Substitutions in an antibody Fv against a carrier domain-containing protein

The target is a carrier domain-containing protein from the PVC group: MKDNKDIVKKITDYIATNYSDRVDMTRLPMQGGLISYLGIDSMHSLEILIDMESIFGIEITDELLSIKLVDNVEYLTETISRILCKTG

The starting Fv, numbered sequentially along its heavy and light chains, is: VH: EVKLVESGGGLVQPGGSRKLSCAASGFTLRTYGMAWVRQAPGKGPEWVAFIIVVFNEEYYADTVTGRFTISRENAKNTLYLEMSSLRSEDTAMYYCARINPRGEYGRPIDYWGQGTSVTVSS VL: DVVMTQTPLSLPVSLGDQASISCRSSQSLLDGLGNIYLHWYLQKPGQSPKLLIYKVSNRFSGVPDRFSGSGSGTDFTLKISRVEAEDLGVYFCSQDTSYPYTFGGGTKLEIK

The predicted pose of the binder on its target:
């Protein structure tokens, strides 16, 4: 299993880099509601998933891909952790 | 090299149906927005339908809602447009279009196919 | 829907002339994040459209520097500093700030 703290940090650092001018990072929802909190649409959500694949060097299979992955940082973290564990 | 090839057009009577295909190569549909855009003779393009392939999210222009269906077959890397209840105002060249997902570009159509012509005439 | 109005409908030029094409939107294309999703395409005779300019002023890959875009709010301009034969065709603006996404009716650049 990969260290979930490291995964979460990379995700939140990505959000801070790309969205901090628009949101309060201390109030970032981690368990759902991220999409509405960031005020993004489905094309932004696609861009985020592509960036996650690049950052972590993974491919998220079509059966795991959903807009809910972008909406929930903890769920995304768990999904990334399982993929990294499976390939490692 | 990115390539989009449309097929399935032709002459059809009002009230008829058609299914258009767009074979994509040089990329996979998975990480893109895909669209159908039409252009009537002597007019500007008109957005018809749009799909975010990975999320299976479909969007339609009001002029075609309830009559047209966008879909895809990821294994064949192919986009479809099913058209029913066709009207004379649907007569146009139909283009398959790829939408760049990167916000830095503003999500333009970065590649268009050659188009396939649909003529609705009684 | 956001209406995109292009002027002129036809722009006859001599080779080497500067050309200027206008695109006006029925409402501001500025979004809440400070972006303007206004793009320009060229459709050469017998061809499908190709991207020229994205986000008002950015040239797409392979587009010569004689093409430039400018504008803000509702008024946008595409300029060609020295028209060449390969520049002839129909130019379209588009917006994707507001759903549904819309195109202008086109400006035909043609030889005098």

All structures and outcomes here are computed predictions, assessed at the binding interface, rather than measurements.

The first step makes heavy T31W and R102Q. T31, in CDR-H1, rests against target I50, while R102, in CDR-H3, lies along target E47 and forms a salt bridge with D51. Compared with the starting design, our baseline, predicted binding is about equivalent, so neither is kept. W31 spreads over target L46, I50, E53 and L65, but Q102 loses the salt bridge. A gain in burial may be offsetting a lost charge pair.

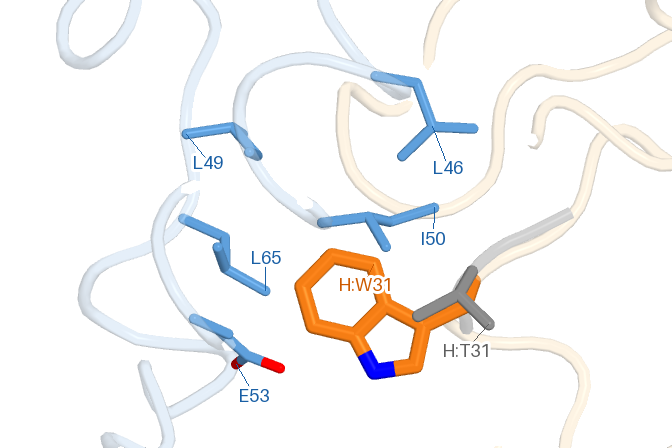
Heavy T31W near target L46, L49, I50, E53 and L65, with the old side chain gray, the new one orange and target residues blue. Throughout, dashed lines are the polar contacts of just the one model drawn; the description keeps to bonds found in a majority of the models.

Next come heavy R30N and F55Y. R30, in CDR-H1, forms salt bridges with target E53 and D62 and hydrogen-bonds to the I60 backbone. F55, in CDR-H2, nestles among target S42, S45, L46, L49, S66 and I67. The pair is predicted to fall far below the baseline, with no reliable placement on the target. Either the lost charge or a hydroxyl added in largely nonpolar surroundings could be responsible.

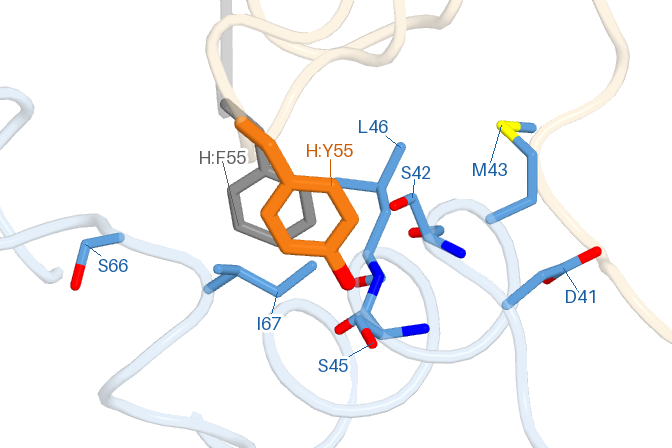
Heavy F55Y, overlaid on the earlier design's pose, with target S42, S45, L46 and I67 among its neighbors.

Light L33W and Y101R follow. L33, in CDR-L1, leans on target R22, and Y101, in CDR-L3, has no stable contact with the target. The model suggests tighter binding, and both join the baseline. W33 reaches target Y19 as well as R22, plausibly because a broad indole suits aromatic and arginine neighbors. R101 makes no lasting contact, though an indirect contribution remains possible.

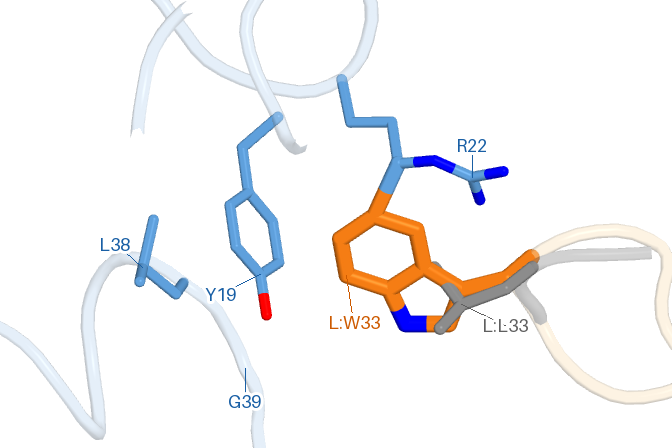
Light L33W beside target Y19, R22, L38 and G39.

The next step pairs heavy V54I with light W33G. V54, in CDR-H2, sits against target L46 and L65, and W33 covers target Y19 and R22. With these substitutions, the Fv is expected to bind worse, and the baseline stands. I54 keeps the same partners, whereas G33 loses its hold on the target. The missing ring is the likelier cause, although isoleucine could also crowd its site.

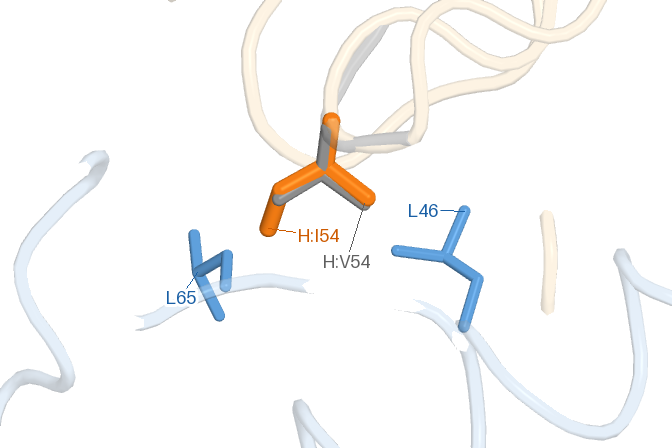
Heavy V54I beside target L46 and L65.

Heavy F50W and N100D change two residues near target M43: F50, in CDR-H2, presses against it, and N100, in CDR-H3, only grazes it. Predicted affinity is compromised, so both are dropped. Each new residue meets M43 much as before, but heavy R102 loses its salt bridge with target E47, and heavy F55 loses S42. The larger ring or the new negative charge may unsettle neighboring side chains.

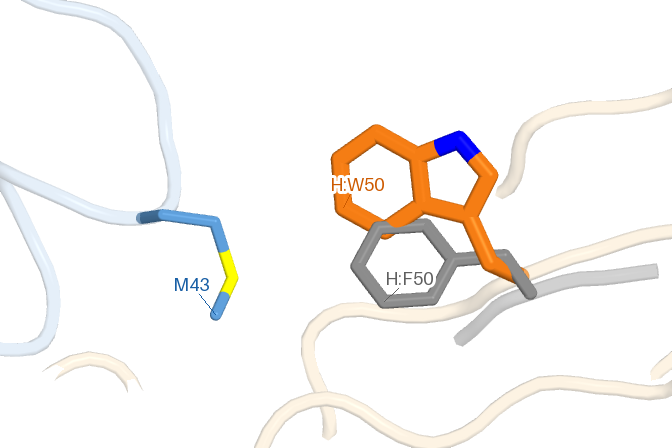
Heavy F50W beside target M43.

Heavy R30G and F55Y alter the arginine that engages target E53, D62 and I60 and the ring that lies among target S45, L46, L49 and I67. They produce far looser predicted binding, with no dependable pose, and are discarded. Glycine offers nothing to the acidic residues, but with tyrosine present again, we cannot separate the two effects.

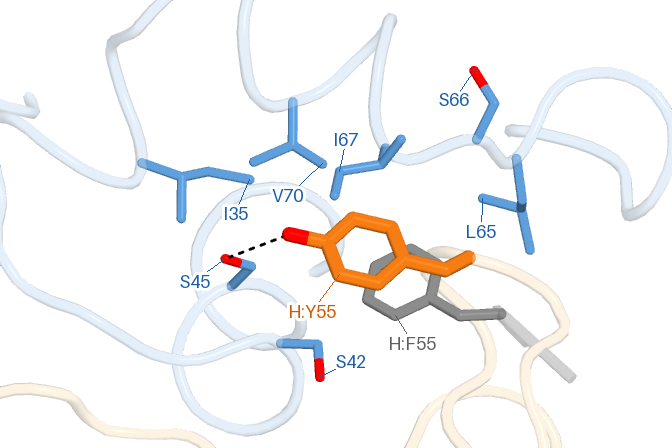
Heavy F55Y among target residues including S42, S45, L65, S66 and I67.

Heavy F55V takes that same ring from beside target L46, L49 and I67, while heavy R107Y replaces a CDR-H3 arginine that contacts target M43 and hydrogen-bonds to H44. The variant greatly underperforms the baseline in the prediction and is set aside. No trustworthy pose emerges. Valine may be too short to fill the ring's place, and tyrosine removes a positive charge near acidic target residues.

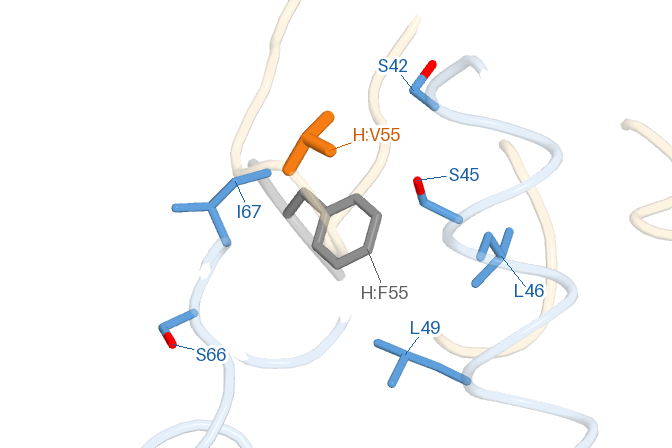
Heavy F55V with target S42, S45, L46, L49, S66 and I67.

Now consider heavy V54A and I99T. V54 touches target L46 and L65, and I99, in CDR-H3, just brushes target M43. The modeled complex suggests much tighter binding, and both are carried forward. The contacts do not explain this: A54 and T99 touch the target only lightly, and heavy R30 even loses its salt bridge with target D62. Smaller side chains may let the loops settle more comfortably, but neither substitution can be credited alone.

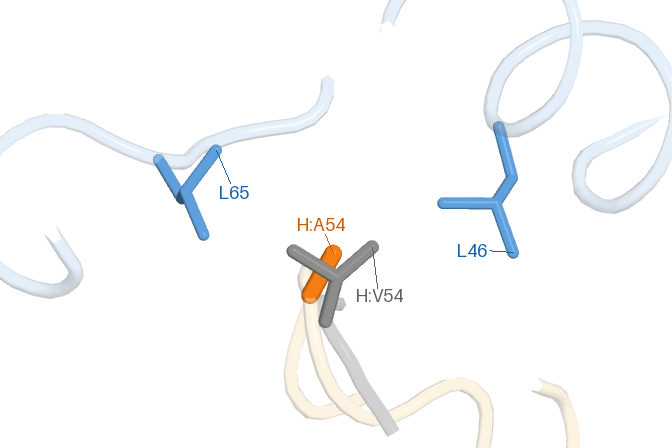
Heavy V54A beside target L46 and L65.

The following step makes heavy T31S and light D96F. T31 rests on target I50, while D96, in CDR-L3, has no persistent target contact. The Fv is expected to bind better, and this becomes the baseline. S31 only skims target L46 and I50, and F96 stays out of steady contact, but heavy P101 now also lies against target E47. The benefit may be indirect, through the seating of CDR-H3.

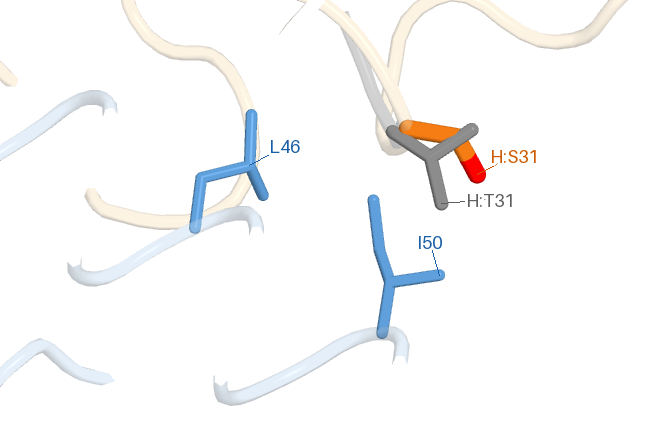
Heavy T31S beside target L46 and I50.

Heavy P101A is then combined with light W33N. P101, in CDR-H3, lies across target L46, E47 and I50, and W33 against target Y19 and R22. Predicted affinity drops, and neither is retained. A101 no longer reaches I50, while N33 hydrogen-bonds to R22 but gives up Y19. Both shed nonpolar contact, which an exposed hydrogen bond probably cannot repay.

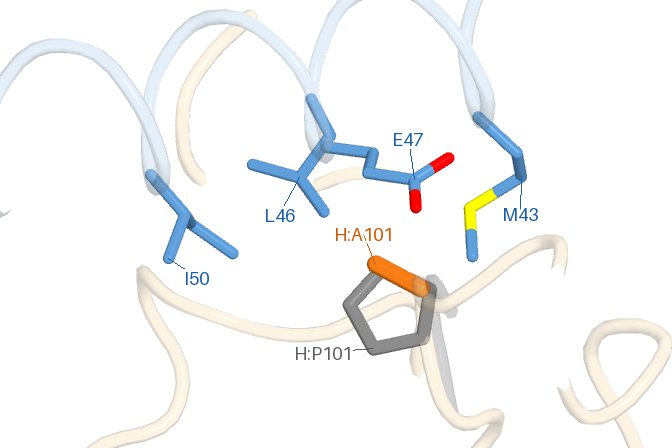
Heavy P101A near target M43, L46, E47 and I50.

Next are heavy R30L and F55Y. R30 now pairs with target E53, bonds to the I60 backbone and touches L65, while F55 contacts target S45, L46, L49, S66 and I67. Computed binding is far looser, so the baseline holds. L30 lies against target D62 and L65 without arginine's polar bonds. Y55 hydrogen-bonds to target S45 and the L46 backbone but loses L49. The hydroxyl may find partners only by displacing the ring, though the lost arginine could matter as much.

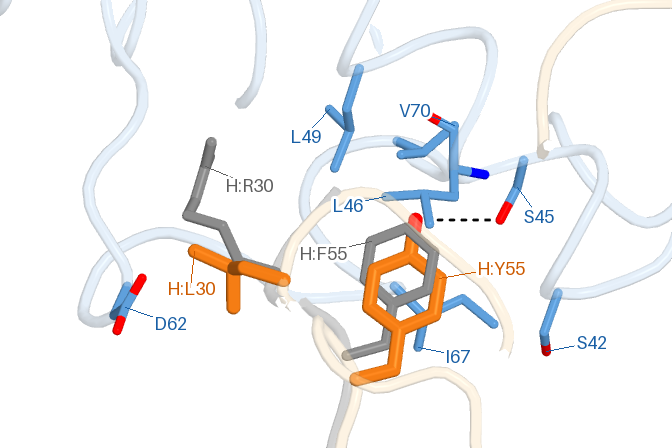
Heavy F55Y and R30L with target S42, S45, L46, L49, D62, I67 and V70.

Heavy Y32A and E57F replace a CDR-H1 tyrosine that grazes target L46 and a CDR-H2 glutamate that hydrogen-bonds to target S42. The pair ranks far below the baseline in predicted binding and is rejected. The model cannot place it with confidence. Phenylalanine cannot keep the bond to S42, and the tyrosine may have been supporting the loops.

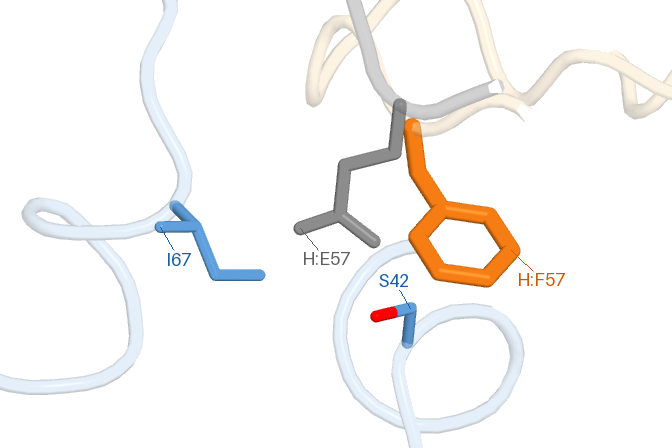
Heavy E57F, overlaid on the earlier design's pose, near target S42 and I67.

Heavy G33T and R102S come next. G33, in CDR-H1, sits just within reach of target M43 and L46, and R102 forms salt bridges with target E47 and D51. The model suggests much looser binding, and both are left behind. S102 loses those bridges. T33 adds no real contact, while heavy T99 slips from M43 and P101 from E47. Lost charge pairing and crowding at position 33 may both contribute.

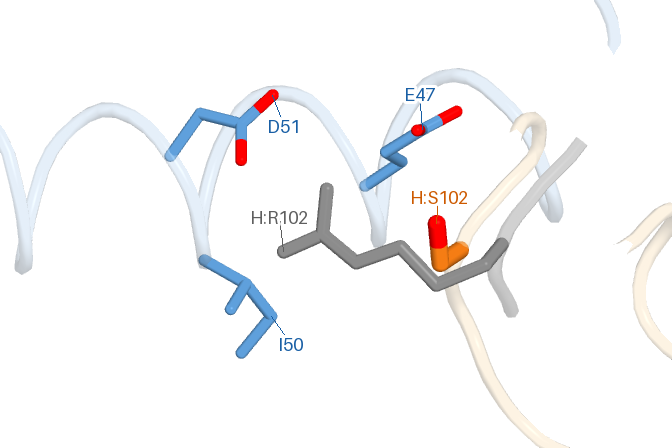
Heavy R102S near target E47, I50 and D51.

The next substitutions are heavy I52V and light G32S. I52, in CDR-H2, contacts target S42, M43 and L46, and the backbone of G32, in CDR-L1, hydrogen-bonds to target R22. The Fv is expected to bind about equally well, so the baseline is unchanged. V52 keeps the same partners, and S32 adds a side-chain bond to R22. Both changes seem tolerated, unless their effects cancel.

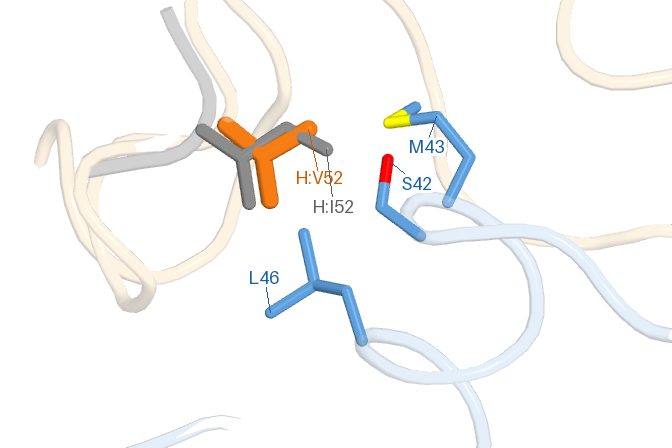
Heavy I52V beside target S42, M43 and L46.

Heavy F55Y is now paired with heavy R107Y. F55 sits among target S45, L46, L49, S66 and I67, and R107 lies on target M43 and H44, with a salt bridge to E47. Predicted affinity is badly compromised, no credible pose is found, and neither is adopted. Tyrosine at 55 accompanies large losses even with heavy R30 intact, which casts suspicion on it, but losing the R107 charge could also explain this result.

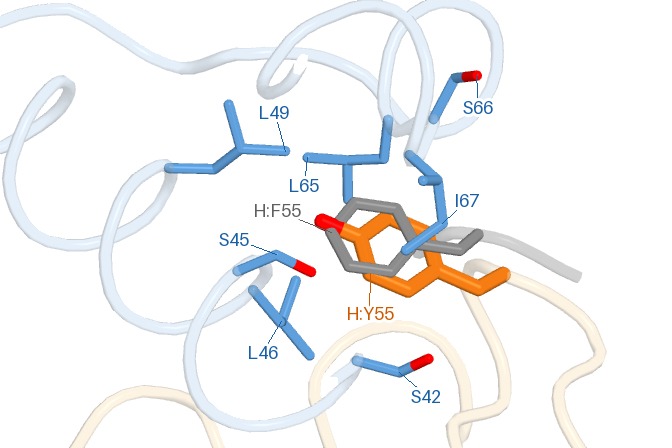
Heavy F55Y with target S42, S45, L46, L49, L65, S66 and I67.

Heavy G33W and E57R change the glycine close to target M43 and L46 and the glutamate bonded to target S42. They produce far weaker predicted binding, without a settled pose, and are not kept. Tryptophan probably has no room at 33, and arginine reverses the charge at 57, so either could disrupt the fit.

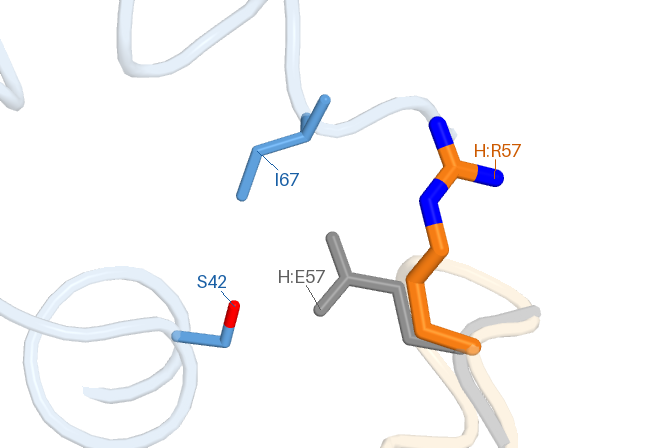
Heavy E57R, overlaid on the earlier design's pose, near target S42 and I67.

Heavy P101A and G103N both fall in CDR-H3, where P101 covers target L46, E47 and I50 and the G103 backbone hydrogen-bonds to E47. The pair underperforms the baseline in the prediction and is dropped. N103 keeps the backbone bond and adds contact with target H44, but A101 retains only L46. Both variants carrying this alanine lose I50, suggesting that proline's ring matters, although the glycine may also help shape the loop.

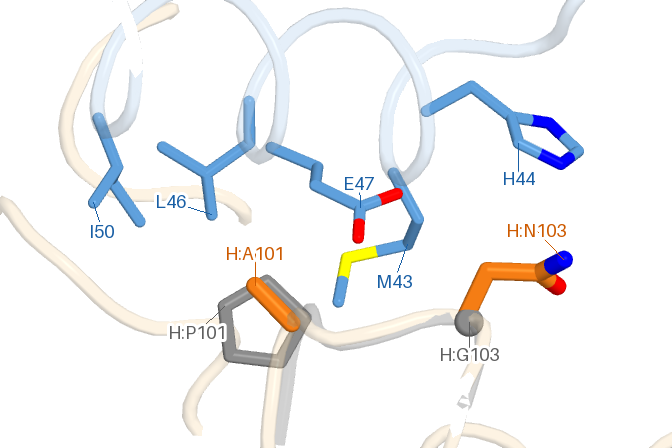
Heavy P101A and G103N with target M43, H44, L46, E47 and I50.

The best design carries heavy T31S, V54A and I99T with light L33W, D96F and Y101R, and is predicted to bind far better than the start: VH: EVKLVESGGGLVQPGGSRKLSCAASGFTLRSYGMAWVRQAPGKGPEWVAFIIVAFNEEYYADTVTGRFTISRENAKNTLYLEMSSLRSEDTAMYYCARTNPRGEYGRPIDYWGQGTSVTVSS VL: DVVMTQTPLSLPVSLGDQASISCRSSQSLLDGWGNIYLHWYLQKPGQSPKLLIYKVSNRFSGVPDRFSGSGSGTDFTLKISRVEAEDLGVYFCSQFTSYPRTFGGGTKLEIK

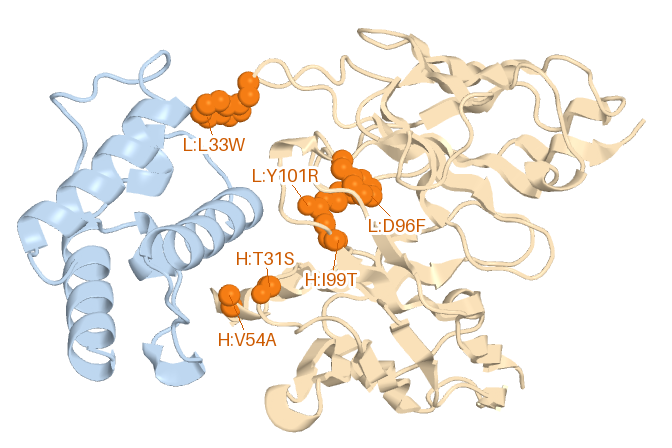
The whole final complex, with the target pale blue, the Fv pale orange and side chains that differ from the start as orange spheres.

The predictions favor nonpolar cover for the target's helical surface: phenylalanine at heavy 55 against L46, L49 and I67, phenylalanine at heavy 50 and isoleucine or valine at heavy 52 against M43, and proline at heavy 101 against L46 and I50. They favor arginines facing the target's acids, with heavy R30 at E53, R102 at E47 and D51, and R107 at E47. Heavy E57 and the G103 backbone supply hydrogen bonds to target S42 and E47, and tryptophan at light 33 suits target Y19 and R22.

Small side chains are favored at heavy 31, 54 and 99, and the best design also has light F96 and R101, though neither steadily touches the target. Since every step changes a pair, these preferences remain inferences. The predictions argue against tyrosine or valine at heavy 55, bulk at heavy 33, shrinking heavy P101 or light W33, and giving up the charges of heavy E57 or the heavy-chain interface arginines.